# Side-chain edits in a minibinder against a DUF503 domain protein

A lysine on one of the target's helices stood out at this site, holding two binder aspartates in salt bridges beside a largely nonpolar sheet surface. The target was a DUF503 domain-containing protein from Candidatus Cloacimonadota, and the binder was an 89-residue minibinder. All structures were modeled, and every statement about binding is a prediction from those models, not a measurement.

Target sequence: MKIGNCVVEIYIPNTSTLKEKRSVIKGLKDRIHNKFNVSISEIDKNDNHKHSTIAFVTVSNSSRYTDKILAQVIKFMEKQKQFEIISYNTEIF

Starting binder: MSRNISRERLLDFVEELKLLLEAAAQGGVPARILLVIADDNISDLEAFAEENRDRYREHGFASPEEWQRFESDIGDLRAFYRAVRRLRQ

Predicted complex (target, then binder):
């Protein structure tokens, strides 16, 4: 059993409040849950409405499938217009 | 959870979370981050179930019994999460 984990830092330029940030993140989670079989969460909740740390994970018997899904989710996130990816780090266990 | 999410996708997600909790229980993996993610995603399922109890047919559940089983699966996930968290304290 393999666990693919990706931690992503995002910048959210058009929010004025934490409530607006939560709405952007909820929308992202909804779209990802609809399209990919991954679990996703904001993991370092802070007072900065312009920044978020997102983690997503998937579990599979195949490291090739795991790598593929992590890459697909990142490419999907790169196409979203509500935020920009600052950096990300991928690990497989 | 999306308004358009299907029963099939929801059941896959329940299974994914079960596997995630099994991995966290084994201890050879960063269990703390897995538990944070699991807690949040189980909460998403719990909120979805509460918000959609009266319209589960729109998501592909054919009967109250199918829906009740899904709700029971969510409860089992929450119980499993609590057991794994206690193990890791």
């Amino acid at each position: 059993m393999k666990i693919g984990n990706c931690v992503v830092e995002i910048y959210i330029p058009n929010t004025s409040t934490l409530k607006e940030k939560r709405s952007v993140i909820k929308g992202l989670k909804d779209r990802i849950h609809n399209k990919f079989n991954v679990s996703i969460s904001e993991i370092d909740k802070n007072d900065n409405h312009k920044h978020s740390t997102i983690a997503f994970v998937t579990v599979s018997n195949s490291s090739r499938y795991t790598d593929k899904i992590l890459a697909q989710v990142i490419k999907f996130m790169e196409k979203q217009k509500q935020f920009e990816i600052i950096s990300y780090n991928t690990e497989i266990f | 959870m999306s308004r358009n999410i299907s029963r099939e996708r929801l059941l896959d997600f329940v299974e994914e979370l079960k596997l995630l909790l099994e991995a966290a229980a084994q201890g050879g993996v960063p269990a703390r981050i897995l538990l944070v993610i699991a807690d949040d995603n189980i909460s998403d399922l719990e909120a979805f179930a509460e918000e959609n109890r009266d319209r589960y047919r729109e998501h592909g559940f054919a009967s109250p019994e199918e829906w009740q089983r899904f709700e029971s699966d969510i409860g089992d996930l929450r119980a499993f999460y609590r057991a794994v968290r206690r193990l890791r304290q």

Each candidate was built on, and compared with, the best design so far, called the template. Edited positions always belong to the binder.

## 1. D44N

D44N sharply lowered predicted affinity. In helix 2, binder D44 had formed a salt bridge with target K29, which the asparagine only grazed. The two side chains are similar in shape, so the missing charge was the likely cause.

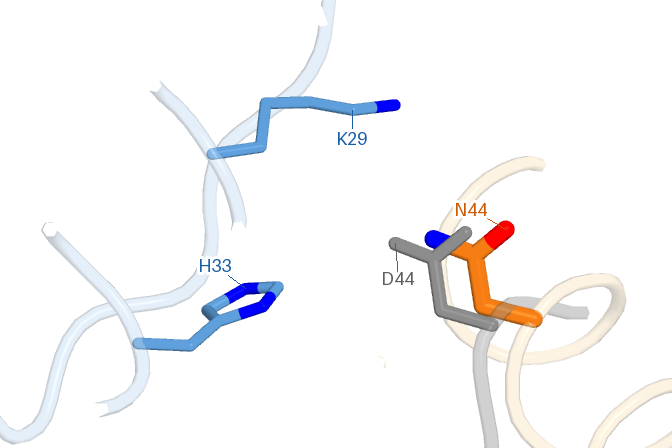
D44N near target K29 and H33; in all close-ups the old side chain is gray, the new one orange and target residues blue. Here and below, any dashes link polar atoms that lie close in one sampled model; the discussion ignores those that don't recur across predictions.

## 2. L34I

Following L34I, the binder was predicted to bind more strongly. The helix 2 isoleucine made less contact with target I3 than the leucine had, but binder L20 now reached I3, and binder E16 met target V38. The altered branching may have let helix 1 settle closer. This candidate became the template.

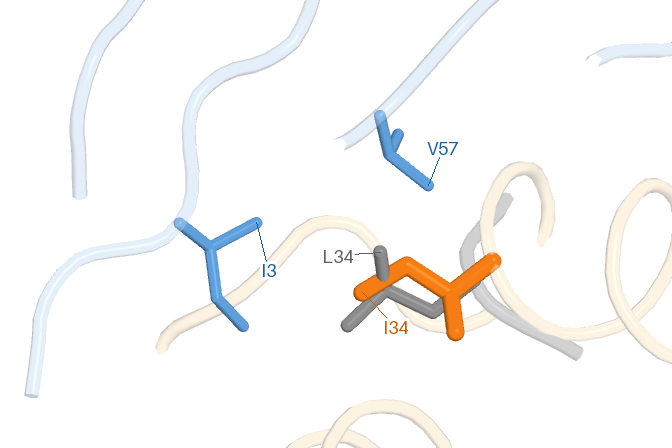
L34I with target I3 and V57.

## 3. R32M

With R32M in place, the binder was expected to bind far more loosely. The arginine, in helix 2, had only brushed target D44, yet the variant had no reliable bound arrangement. So light a contact did not explain the loss.

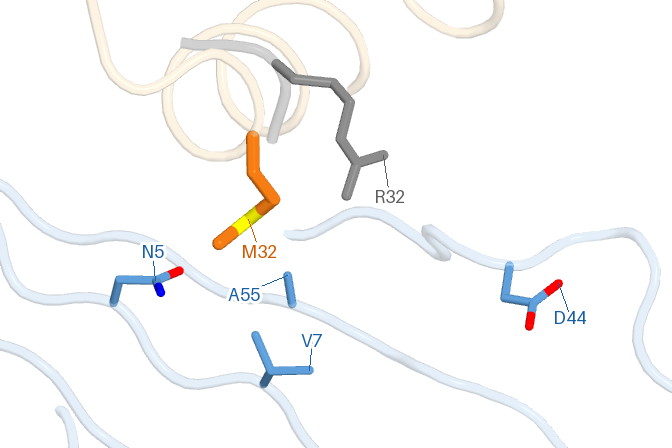
R32M with target N5, V7, D44 and A55.

## 4. L20Y and P30E

Predicted binding was reduced after L20Y and P30E. The helix 1 tyrosine kept the leucine's contacts with target I3, V57 and V59, added S39 and T58, and hydrogen-bonded to the V57 backbone. The loop glutamate, however, largely gave up the proline's packing against target F93, an aromatic ring poorly suited to a carboxylate. Neither edit could be blamed separately.

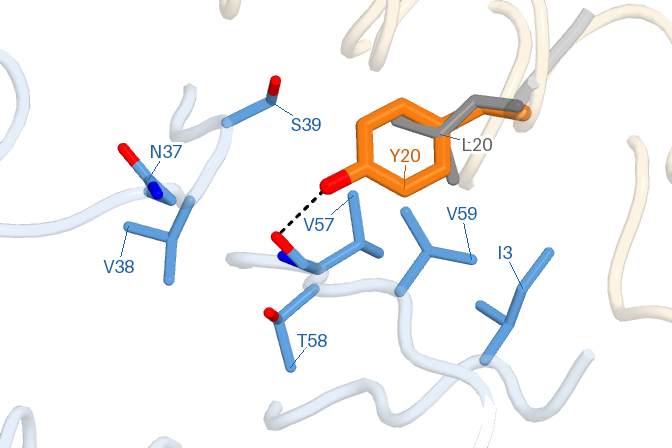
L20Y with target I3, S39, V57, T58 and V59.

## 5. L19V and D44N

Together, L19V and D44N greatly lowered predicted affinity. Valine in helix 1 still rested on target V59, as leucine had, while the asparagine again forfeited the salt bridge to target K29. D44N had been very costly by itself, so it probably accounted for this result.

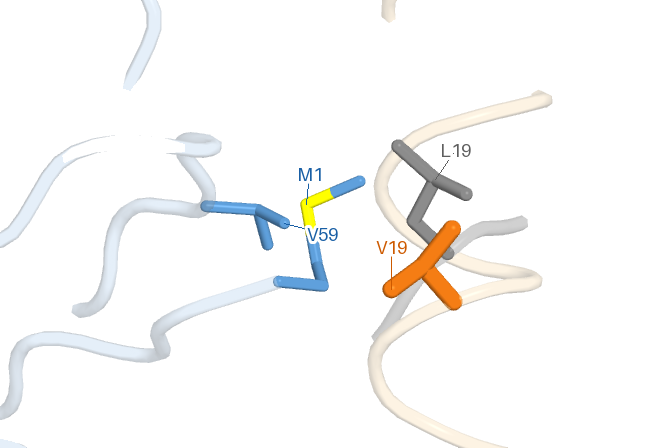
L19V with target M1 and V59.

## 6. V36G

Following V36G, the binder was predicted to bind about as strongly as before. The helix 2 valine had lain only loosely against target S41 and I43, and glycine made no lasting contact. This side chain seemed to contribute little, and the template was kept.

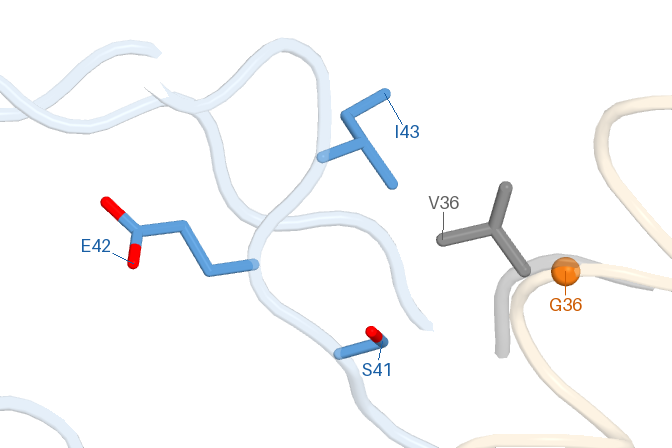
V36G with target S41, E42 and I43.

## 7. N4Y and L20V

The N4Y and L20V variant was expected to bind much as the template did. In the N-terminal loop, tyrosine lost the asparagine's faint contact with target N34. The shorter valine kept target V57 but no longer reached I3 or V59. New contacts, from binder I34 to target V57 and from binder R9 to the target backbone, may have compensated. Neither edit was retained.

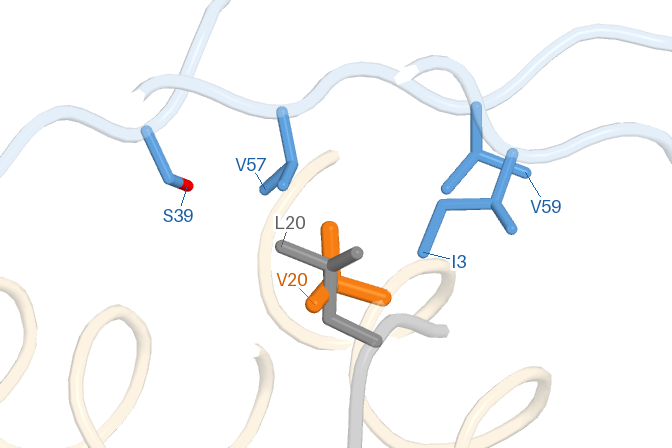
L20V with target I3, S39, V57 and V59.

## 8. L17R

Predicted binding fell steeply after L17R. The helix 1 leucine had scarcely met target S39, and with arginine the complex could not be modeled with confidence. A long, charged side chain may have disrupted packing within the binder, although the contacts did not establish this.

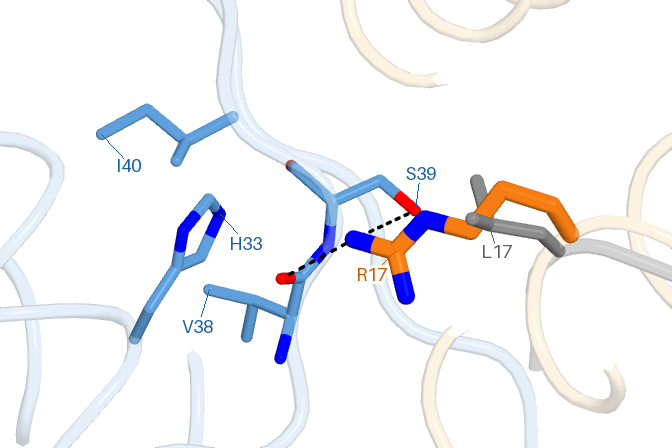
L17R with target H33, V38, S39 and I40.

## 9. R32I

R32I sharply lowered predicted affinity. As with methionine, no dependable pose emerged once the arginine and its marginal contact with target D44 were gone. Both replacements were nonpolar, which suggested a role for the positive charge, perhaps in attracting that aspartate or stabilizing the binder.

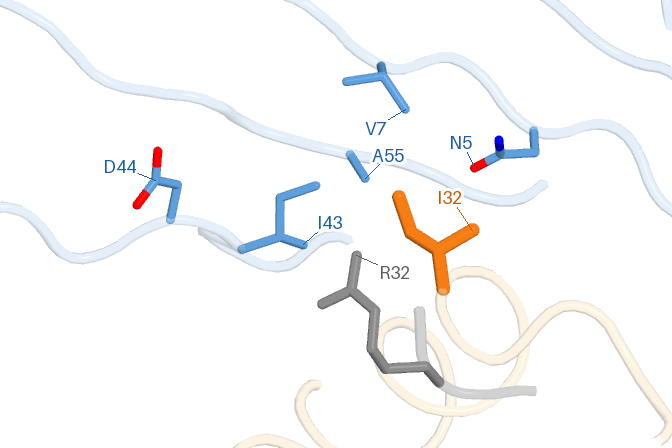
R32I with target N5, V7, I43, D44 and A55.

## 10. R9E

Following R9E, the binder was predicted to bind more weakly. The helix 1 arginine had hydrogen-bonded to the backbone of target N34, whereas glutamate found no stable partner. Arginine can donate hydrogen bonds to backbone carbonyls and glutamate cannot, which plausibly explained the difference.

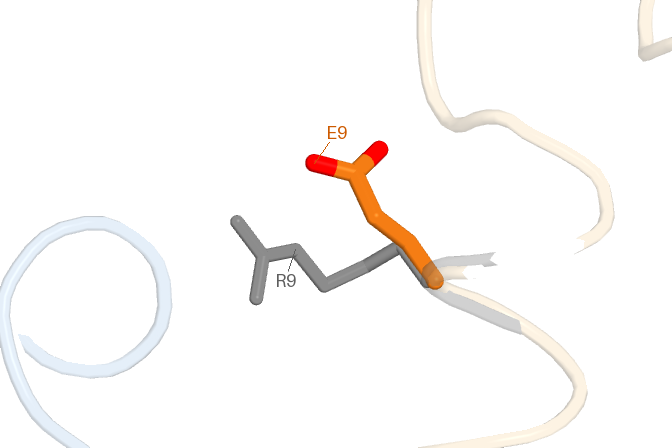
R9E, with the old binder laid onto the new pose and no target residue close enough to be drawn.

## 11. D44H

With D44H, the binder was expected to bind far more loosely. Histidine hardly contacted target K29, and the salt bridge was the only interaction lost. Like asparagine, it is polar but lacks a negative charge, strengthening the inference that a carboxylate was needed here.

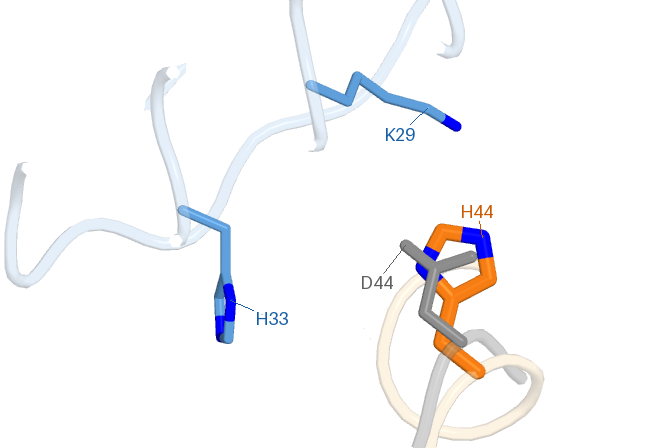
D44H with target K29 and H33.

## 12. D40S

Predicted binding was reduced after D40S. The helix 2 aspartate had formed the other salt bridge with target K29, while packing against and hydrogen-bonding to target S41. Serine hydrogen-bonded to both residues but lost the charge pairing and the packing. Those remaining bonds may explain why the penalty was smaller than at binder position 44.

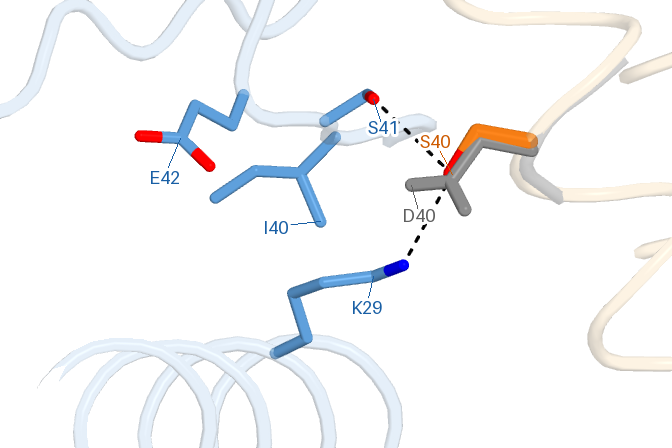
D40S with target K29, I40, S41 and E42.

## 13. E16A

E16A raised predicted affinity. The helix 1 glutamate had lain against target N37, V38 and V59, hydrogen-bonding to T58 and the V38 and V59 backbones. Alanine merely skimmed N37 and V59, while binder I33 gained contact with target I43. Burying the charge may have cost more than its hydrogen bonds repaid, and alanine also favors helices. The edit was carried forward.

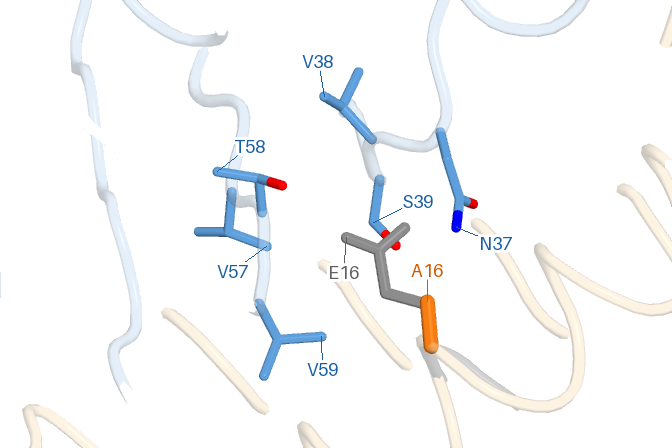
E16A with target N37, V38, T58 and V59.

## 14. S2G and I33L

Following S2G and I33L, the binder was predicted to bind more strongly. In the N-terminal loop, glycine replaced the serine's packing on target N34 with light contacts to D30 and N34. In helix 2, leucine lay against target I43 just as isoleucine had. The contacts offered no clear explanation, and the two edits entered the template together.

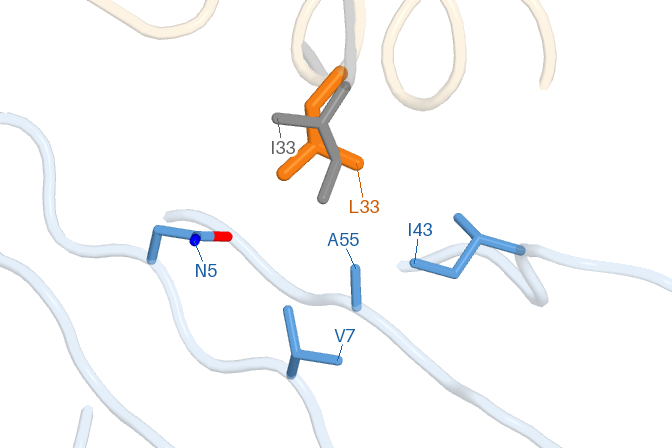
I33L with target N5, V7, I43 and A55.

## 15. N41Y

The N41Y variant was expected to bind far more loosely. The helix 2 asparagine had rested on target S39 and hydrogen-bonded to both H33 and the I40 backbone. Tyrosine yielded no trustworthy model of the complex. Its ring was probably too bulky for this spot and unable to reproduce the amide's paired bonds.

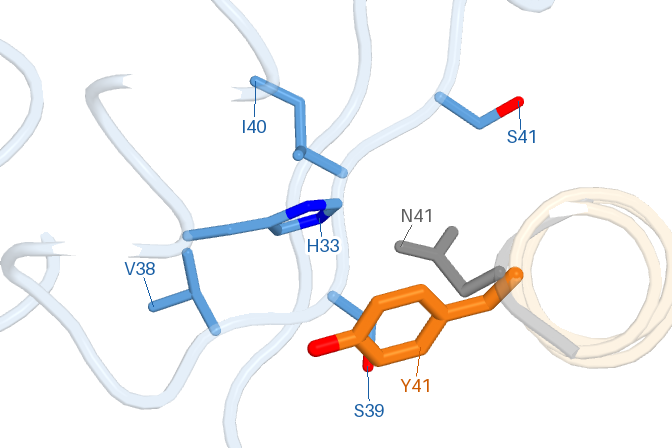
N41Y with target H33, S39, I40 and S41.

## 16. D12E and A16P

Predicted binding dropped greatly after D12E and A16P, both in helix 1. Binder position 12 lost its backbone hydrogen bond to target N37, and binder F13 lost contact with target S39. Proline kept the alanine's slight contacts with target N37 and V59, but it cannot donate a helical hydrogen bond. Helix distortion was thus a plausible cause, though the edits were not separated.

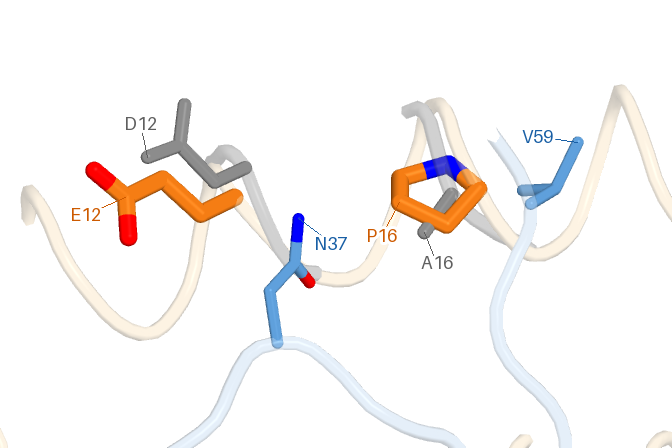
A16P and D12E with target N37 and V59.

## 17. F13H and V36E

F13H and V36E jointly raised predicted affinity. In helix 1, phenylalanine had packed against target H33 and S39. Histidine packed against H33 and N37 and hydrogen-bonded to N37 and the H33 backbone, a reasonable match for this polar patch. In helix 2, glutamate lay more firmly on target I43 than valine had. Both edits joined the template, their individual contributions unresolved.

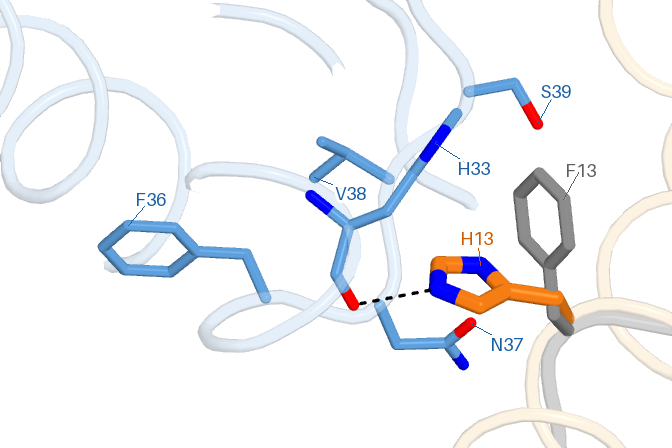
F13H with target H33, F36, N37 and S39.

## 18. Q26R and E36I

Following Q26R and E36I, the binder was predicted to bind about as strongly as before. Neither glutamine nor arginine at position 26, in helix 1, held a target contact. Isoleucine only grazed target S41 and I43, and binder H13 exchanged its hydrogen bonds for one to target S39. The result again suggested a tolerant position 36, and the template was kept.

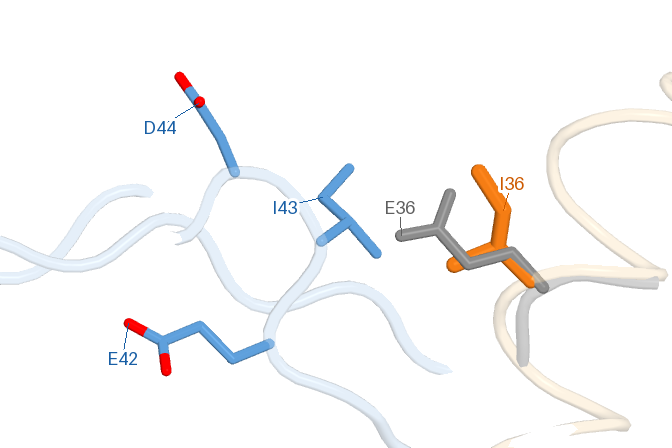
E36I with target E42, I43 and D44.

## The resulting design and the target's preferences

The best design was candidate 17, carrying S2G, F13H, E16A, I33L, L34I and V36E. It was predicted to bind far better than the starting binder, with a confidently modeled interface.

Final binder: MGRNISRERLLDHVEALKLLLEAAAQGGVPARLILEIADDNISDLEAFAEENRDRYREHGFASPEEWQRFESDIGDLRAFYRAVRRLRQ

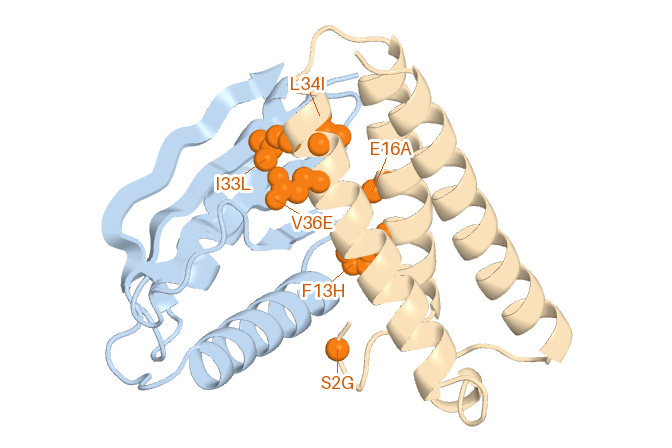
The final complex, with the target pale blue, the binder pale orange and side chains that differ from the start as orange spheres.

The predictions favored carboxylates at binder positions 40 and 44, both paired with target K29, and a compact amide at 41 linking target H33 to the I40 backbone. They also favored arginine at 9, facing the target backbone, and at 32, for reasons that remained unclear.

On the sheet, binder L19, L20, A23, I34 and I37 covered target I3, A55, V57 and V59 with aliphatic side chains. Binder P30 met target F93, and binder L33 met target I43. Alanine was preferred to glutamate at binder position 16. Histidine at 13 appeared to suit target H33 and N37, although it was tested only in a pair, and position 36 accepted varied chemistry.

The models argued against neutralizing either aspartate, making position 32 nonpolar, reversing the charge at 9, or placing arginine at 17 or a large ring at 41. Proline within helix 1 and glutamate beside target F93 were also suspect, on the weaker evidence of paired edits.